Nanobody mutations against a Pseudoalteromonas luteoviolacea carrier domain

This site posed a problem of mixed chemistry: small hydrophobic side chains on a helix lay beside acidic and hydroxyl groups, so a binder had to cover the former while satisfying the latter. The target was a carrier domain-containing protein from Pseudoalteromonas luteoviolacea, and the binder was a nanobody. All structures and binding effects here came from calculation, not experiment.

Target sequence: MINKEQVTDIVYNAICAYLDVERAELSDTSQLEDEWQLDSTEMVCVAVDMEKELGFKLRGLKFSELETISDVINEVLRIADLHEAQERAAEVV

Starting nanobody: QVQLQESGGGLVQPGGSLRLSCAASGSGFPPFIMGWYRQPPGKQREWVATILIDGYPYYADSVKGRFAISRDNAKNTVYLQMNDLKPEDTAVYYCNALEGRRRSWGQGTQVTVSS

Here is the predicted structure of the unmutated complex.
């Protein structure tokens, strides 16, 4: 079961690795495109890296709605919760 | 560095369709991430669609349901099928490829949707 703290760490680590910056340079309010010049295609690249840590695909991630790092964290958490619910439903059957 | 060449642009009436192609060369492997951007007249470039090497697509909300991105890795080519075209789709369309942090752009192909 993955929680908000784990998702937060995964998101920051992937973005930091892509940008080659220290975590202290970023915050939940950091603007992905306006401040850091990460566009939607680059965020797809970041998402693929996050999938490796998560162990599942981030299918359905709404890249056009992601303005800040907080937006990324919340969207990843939403998909992680959906993934876990699907896994629990399959185990009950 | 991969070189990209777009084709398939042109003039079309509203409601019409066009298919864009982008051939990639200069690399031994298909780029992991390829996509399309567009620049409408007098506006900044905007994202349209992105496709992963396994064929999974992502779309901007403004084109979802009307455009379809696909790729043929054997031909090192990405496609954009554009249906139900609207005047606001008028733009220069740019292919791009992303290999790590190295981004490559094509020269663009003009799409004009007008009566």
């Amino acid at each position: 079961m993955i929680n908000k703290e784990q998702v937060t760490d995964i998101v920051y680590n992937a973005i930091c690795a892509y940008l080659d910056v220290e975590r202290a340079e970023l915050s939940d309010t950091s603007q992905l495109e306006d401040e850091w010049q990460l566009d939607s295609t680059e965020m797809v690249c970041v998402a693929v890296d996050m999938e490796k840590e998560l162990g599942f695909k981030l299918r359905g991630l709404k890249f056009s709605e992601l303005e800040t790092i907080s937006d990324v964290i919340n969207e990843v958490l939403r998909i992680a919760d959906l993934h876990e619910a699907q896994e629990r439903a399959a185990e009950v059957v | 560095q991969v070189q990209l060449q777009e084709s398939g642009g042109g003039l079309v009436q509203p409601g019409g369709s066009l298919r864009l192609s982008c051939a990639a060369s200069g690399s031994g492997f298909p780029p992991f991430i390829m996509g399309w951007y567009r620049q409408p007249p007098g506006k900044q470039r905007e994202w349209v669609a992105t496709i992963l090497i396994d064929g999974y697509p992502y779309y901007a909300d403004s084109v979802k349901g009307r455009f379809a991105i696909s790729r043929d890795n054997a031909k090192n080519t990405v496609y954009l099928q554009m249906n139900d075209l609207k005047p606001e789709d008028t733009a220069v369309y740019y292919c791009n490829a992303l290999e790590g942090r190295r981004r490559s752009w094509g020269q663009g192909t003009q799409v004009t949707v007008s009566s």

Residues were numbered sequentially along each chain, not by an antibody scheme. Every mutation was in the nanobody, and each trial was compared with the baseline, the best design up to that point.

1. I33N and L52D replaced two hydrophobic residues with polar ones. I33 in CDR1 had packed against target V44 and C45, and L52 in CDR2 against target V44 and V48. The variant was predicted to bind far more weakly, and no reliable pose emerged. Burying an amide and a carboxylate against this nonpolar helix face would probably have cost hydration with little in return.

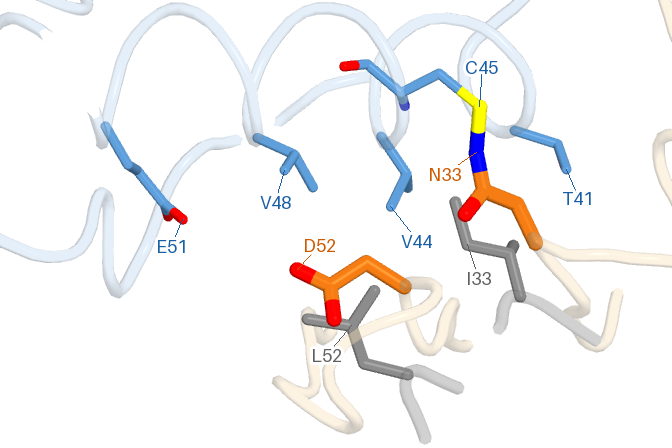
I33N and L52D beside target T41, V44, C45, V48 and E51, with old side chains gray, new ones orange and target residues blue. Only one of the repeated predictions is pictured each time, with dashes for its possible hydrogen bonds; the text goes by what most predictions agree on, which may be fewer bonds.

2. D54E lengthened a CDR2 residue that formed a salt bridge with target R59, while L98I reshaped a CDR3 residue resting on target T41, E42 and C45. The predicted effect was negative. Both new residues kept the same partners, so the contacts did not explain the decline.

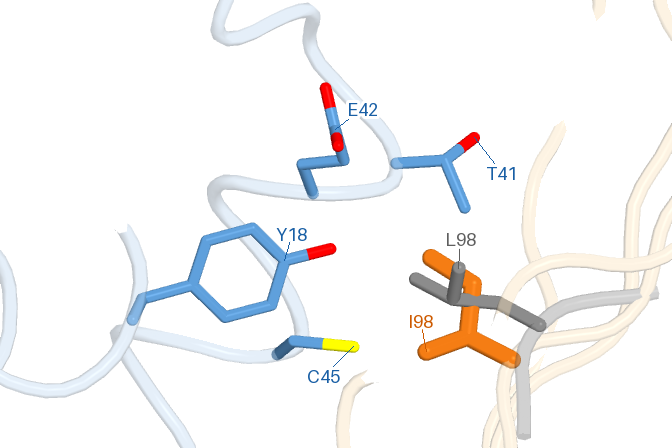
L98I with target Y18, T41, E42 and C45.

3. R101G removed a CDR3 side chain. The arginine had lain against target Y18 and hydrogen-bonded to the backbone of A17 and Y18. This mutant was much less likely to bind, by the model, and could not be placed with confidence. As the only change, it suggested that R101 was an anchor, although glycine may also have loosened the loop.

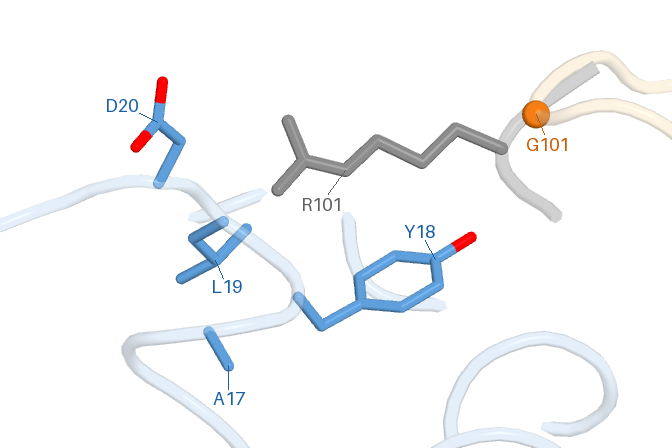
R101G, overlaid on the earlier pose, with target A17, Y18, L19 and D20.

4. T50Y and Y58V enlarged one CDR2 residue and shrank another. T50 had hydrogen-bonded to target T41 and touched V44, while Y58 had covered target V44 and F63. The pair underperformed badly in silico, leaving the pose uncertain. Crowding at position 50 or lost aromatic coverage at 58 could have been responsible.

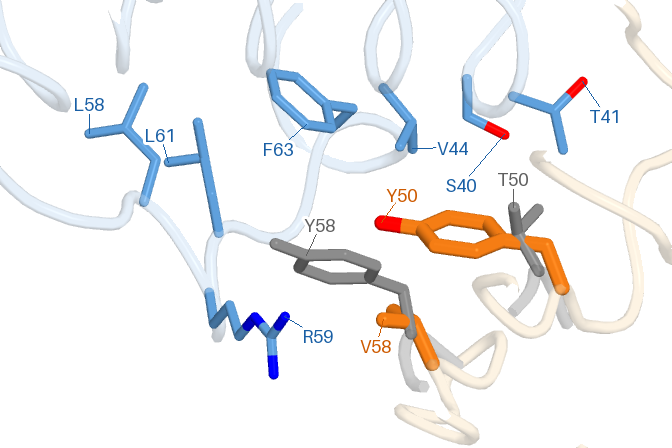
T50Y and Y58V near target T41, V44 and F63.

5. L98R and G100R added two positive charges to CDR3, where L98 had packed against target T41, E42 and C45 and G100 had only grazed target Y18 and C45. Predicted binding was far weaker, with no dependable pose. Despite the acidic residues nearby, there may have been too little room for these long side chains.

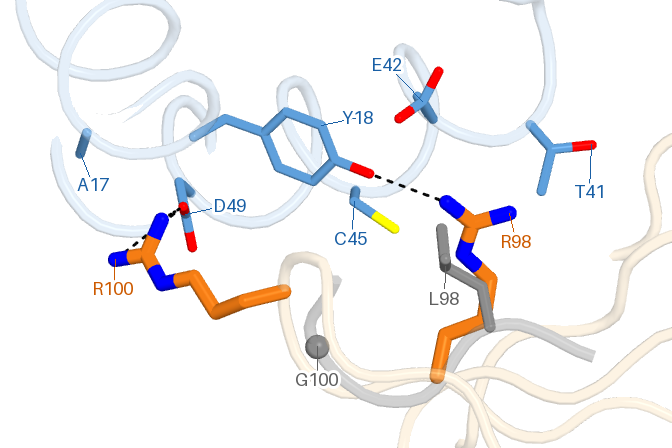
L98R and G100R near target Y18, E42, C45 and D49.

6. L52Q put an amide in place of the leucine on target V44 and V48, and D54M removed the charge paired with target R59. The predicted effect was strongly negative, and the model found no convincing arrangement. Giving up both a hydrophobic contact and a salt bridge was a plausible cause, though their shares were unknown.

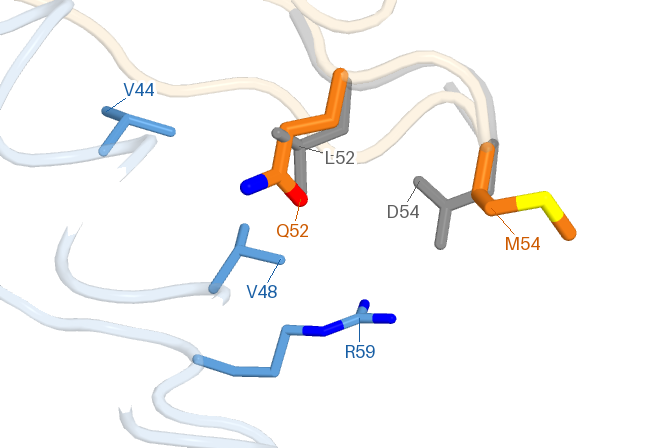
L52Q and D54M, overlaid on the earlier pose, with target V44, V48 and R59.

7. Y56G deleted a CDR2 ring that had leaned on target R59 and hydrogen-bonded to the backbone of G60. The mutant was predicted to bind more tightly and became the baseline. G56 made no lasting contact, but binder R101 gained a salt bridge with target E42 and hydrogen bonds to the backbone of W36 and Q37. Binder F32, I33 and Y37 lost their packing on target V48, V44 and D39, respectively. Removing the ring may have let the nanobody settle in a way that suited R101.

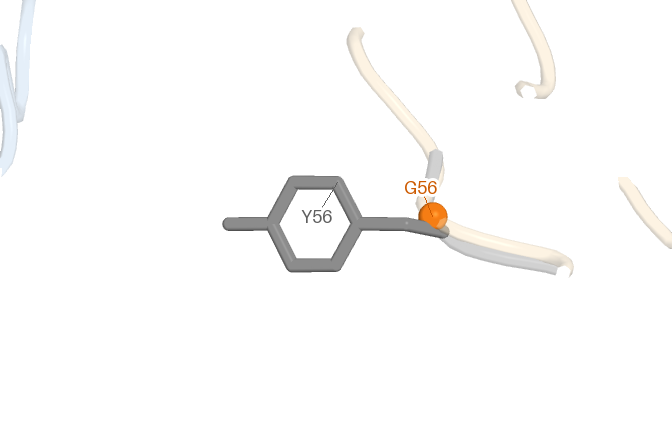
Y56G, with the old binder overlaid on the new pose and no target residue close enough to draw.

8. G28I added a branched side chain at a CDR1 position with no persistent target contact. It underperformed by a wide margin in silico. I28 made no lasting contact either, so the interface offered no explanation; the loop may have needed a backbone shape that glycine allowed.

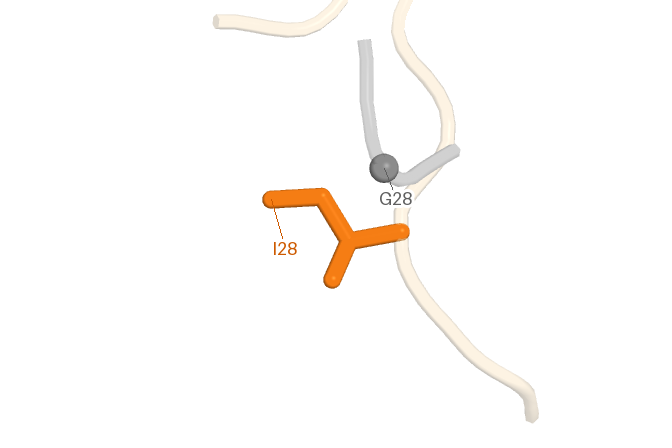
G28I, with the old binder overlaid on the new pose and no target residue within drawing range.

9. L52F enlarged the residue touching target V44. It came with R101P, replacing the arginine that engaged target Y18, E42 and the backbone of W36 and Q37. The variant was far less likely to bind, by the model, and had no trustworthy pose. Proline could supply neither the charge nor the hydrogen bonds of arginine, which may have been enough regardless of the phenylalanine.

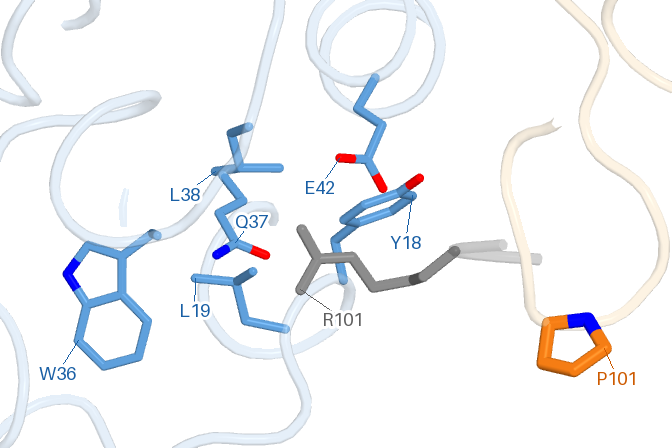
R101P, overlaid on the earlier pose, with target Y18, W36, Q37 and E42.

10. I33V trimmed a residue that by then only brushed target T41 and C45, and P57G replaced a CDR2 proline with no steady target contact. The predicted effect was positive, and both mutations entered the baseline. V33 packed against target C45, while G57 still had no regular partner. A closer fit at 33 or a more flexible CDR2 could have helped, but neither was tested alone.

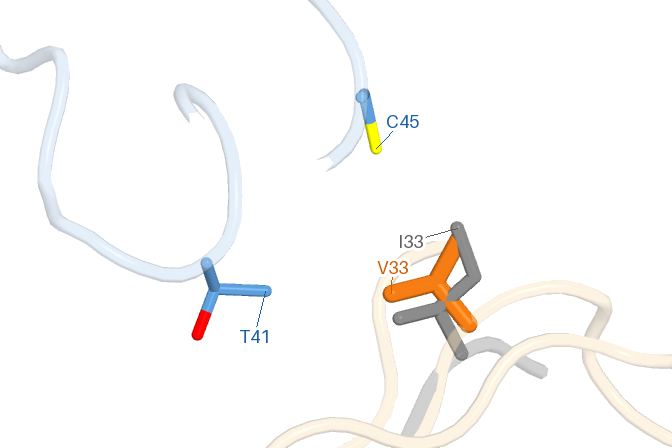
I33V with target T41 and C45.

11. T50S and L98V each shortened a side chain. T50 had hydrogen-bonded to target T41 and packed against V44, while L98 now lay only loosely against target Y18, T41, E42 and C45. This design was predicted to bind much more weakly. S50 lost the hydrogen bond and hardly reached V44, although V98 packed against target T41 and E42, and binder F32, V33 and L52 gained contacts. The added packing apparently did not make up for a poorer fit at 50, 98 or both.

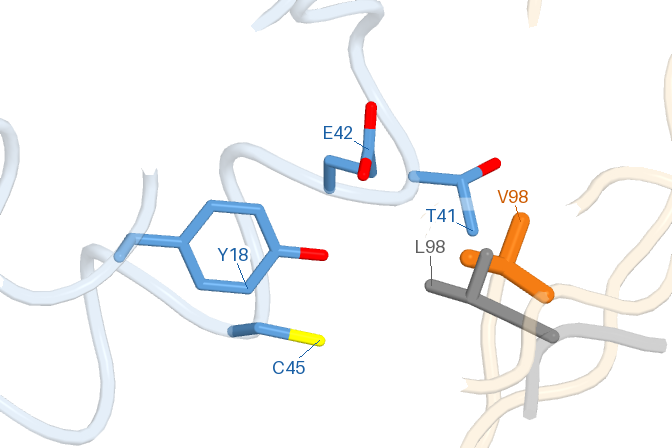
L98V with target Y18, T41, E42 and C45.

12. R101K and R103L changed two CDR3 arginines. R101 had held target Y18, W36, Q37 and E42, while R103 had formed a salt bridge with target D39 and touched T41. The variant fell far below the baseline in silico and gave no reliable pose. Lysine kept the charge but lacked the flat guanidinium that can donate several hydrogen bonds at once, a likely liability that could not be separated from R103L.

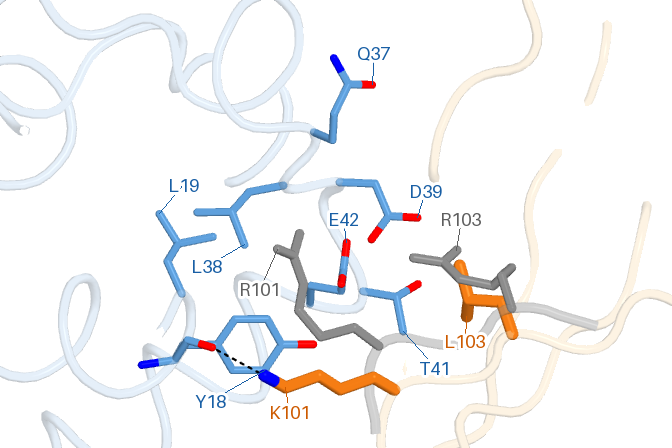
R101K and R103L near target Y18, Q37, D39, T41 and E42.

13. R101Q and R103Y made the same two positions neutral, replacing the arginines paired with target E42 and D39. The predicted effect was large and negative. In a shifted pose, Q101 packed against target Y18 and hydrogen-bonded to its backbone, while Y103 hydrogen-bonded to target D39 and lay against D39 and T41. Binder Y37 lost its own bond to D39. The neutral contacts probably could not replace the network that R101 had made.

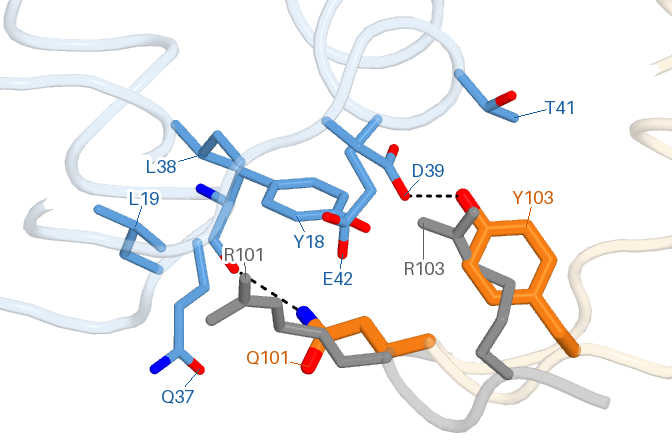
R101Q and R103Y near target Y18, Q37, D39, T41 and E42.

14. N96E placed an acid at a CDR3 position just touching target T41, and R101G stripped away the side chain that reached target Y18, W36, Q37 and E42. Binding became far less likely, by the model, and no pose was well supported. Because R101G alone had been very costly in trial 3, this said little about E96.

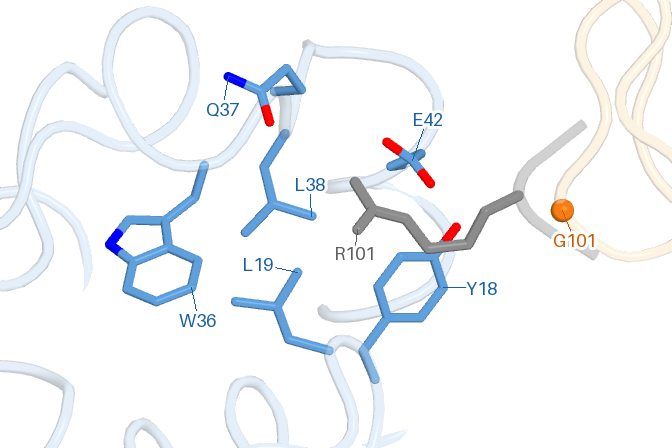
R101G, overlaid on the earlier pose, with target Y18, W36, Q37 and E42.

15. L52F enlarged a leucine now in only faint contact with target V44 and V48, while R101M put an uncharged chain in place of the arginine beside target Y18 and E42. The pair was predicted to bind far more weakly and could not be positioned reliably. Methionine offered length without charge or side-chain hydrogen-bond donors, which suggested that packing alone was insufficient at 101. The effect of L52F again remained unresolved.

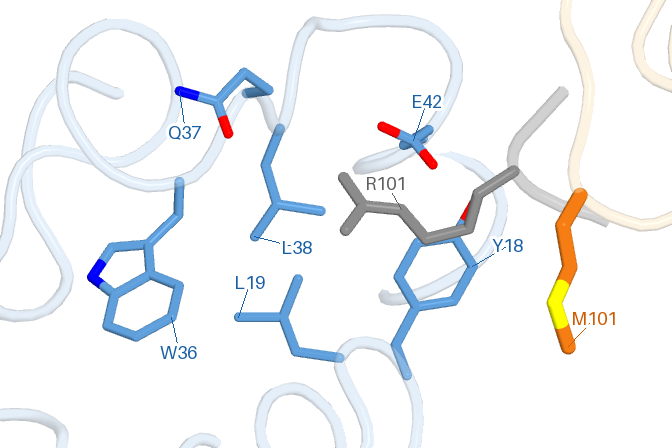
R101M, overlaid on the earlier pose, with target Y18, W36, Q37 and E42.

16. L52V shortened the leucine that skimmed target V44 and V48, and R103S removed the arginine that paired with target D39 and touched T41. The variant outperformed the baseline in silico, and both mutations were kept. V52 still made only light contact and S103 had no steady partner, but binder Y58 gained packing on target V48 and R59 and a hydrogen bond to E51. The smaller side chains may have let Y58 seat more fully. The salt bridge to D39 was dispensable in this combination, which pointed toward R101 as the main loss in trials 12 and 13.

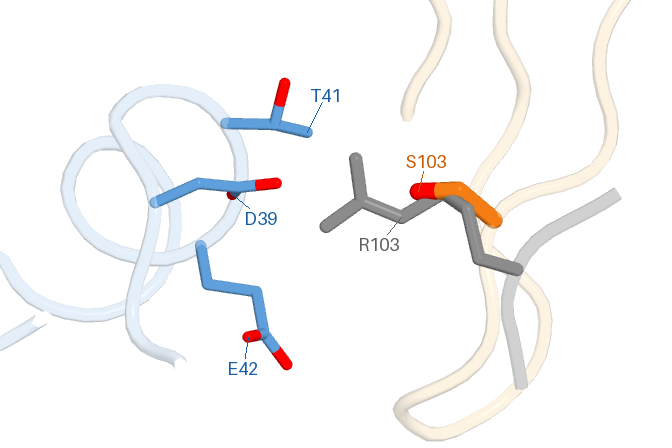
R103S with target D39, T41 and E42.

The best design overall came from trial 16 and carried I33V, L52V, Y56G, P57G and R103S. It was predicted to bind far more tightly than the starting nanobody, with a confidently modelled interface.

Final nanobody: QVQLQESGGGLVQPGGSLRLSCAASGSGFPPFVMGWYRQPPGKQREWVATIVIDGGGYYADSVKGRFAISRDNAKNTVYLQMNDLKPEDTAVYYCNALEGRRSSWGQGTQVTVSS

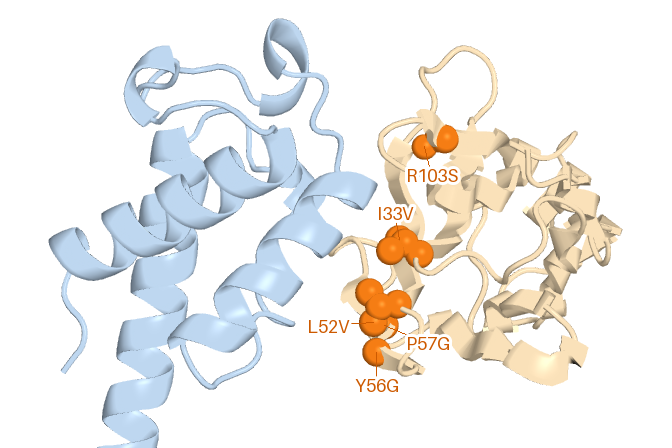
The final complex, with the target pale blue, the binder pale orange and side chains that differ from the start as orange spheres.

The predictions favored a binder with arginine at 101, lying against target Y18, pairing with E42 and bonding to the backbone of W36 and Q37. Every variant lacking it fared far worse, though only glycine was tried alone. In the final model, binder Y37 and N96 supplied hydrogen bonds to target T41. The nonpolar surface took compact side chains, with V33 on target C45 and T50 on V44, while L98 covered target T41 and E42. Aromatics completed the interface: framework W47 lay on target S40 and F63, and Y58 spanned target V44, V48, R59 and F63 while bonding to E51.

The predictions also favored glycine at binder positions 28 and 56 and, within paired changes, small residues at 52, 57 and 103. Besides replacing R101, the changes to avoid were polar residues at 33 and 52, extra arginines at 98 and 100, and reshaping T50, Y58 or L98, although all of these warnings rested on double mutants.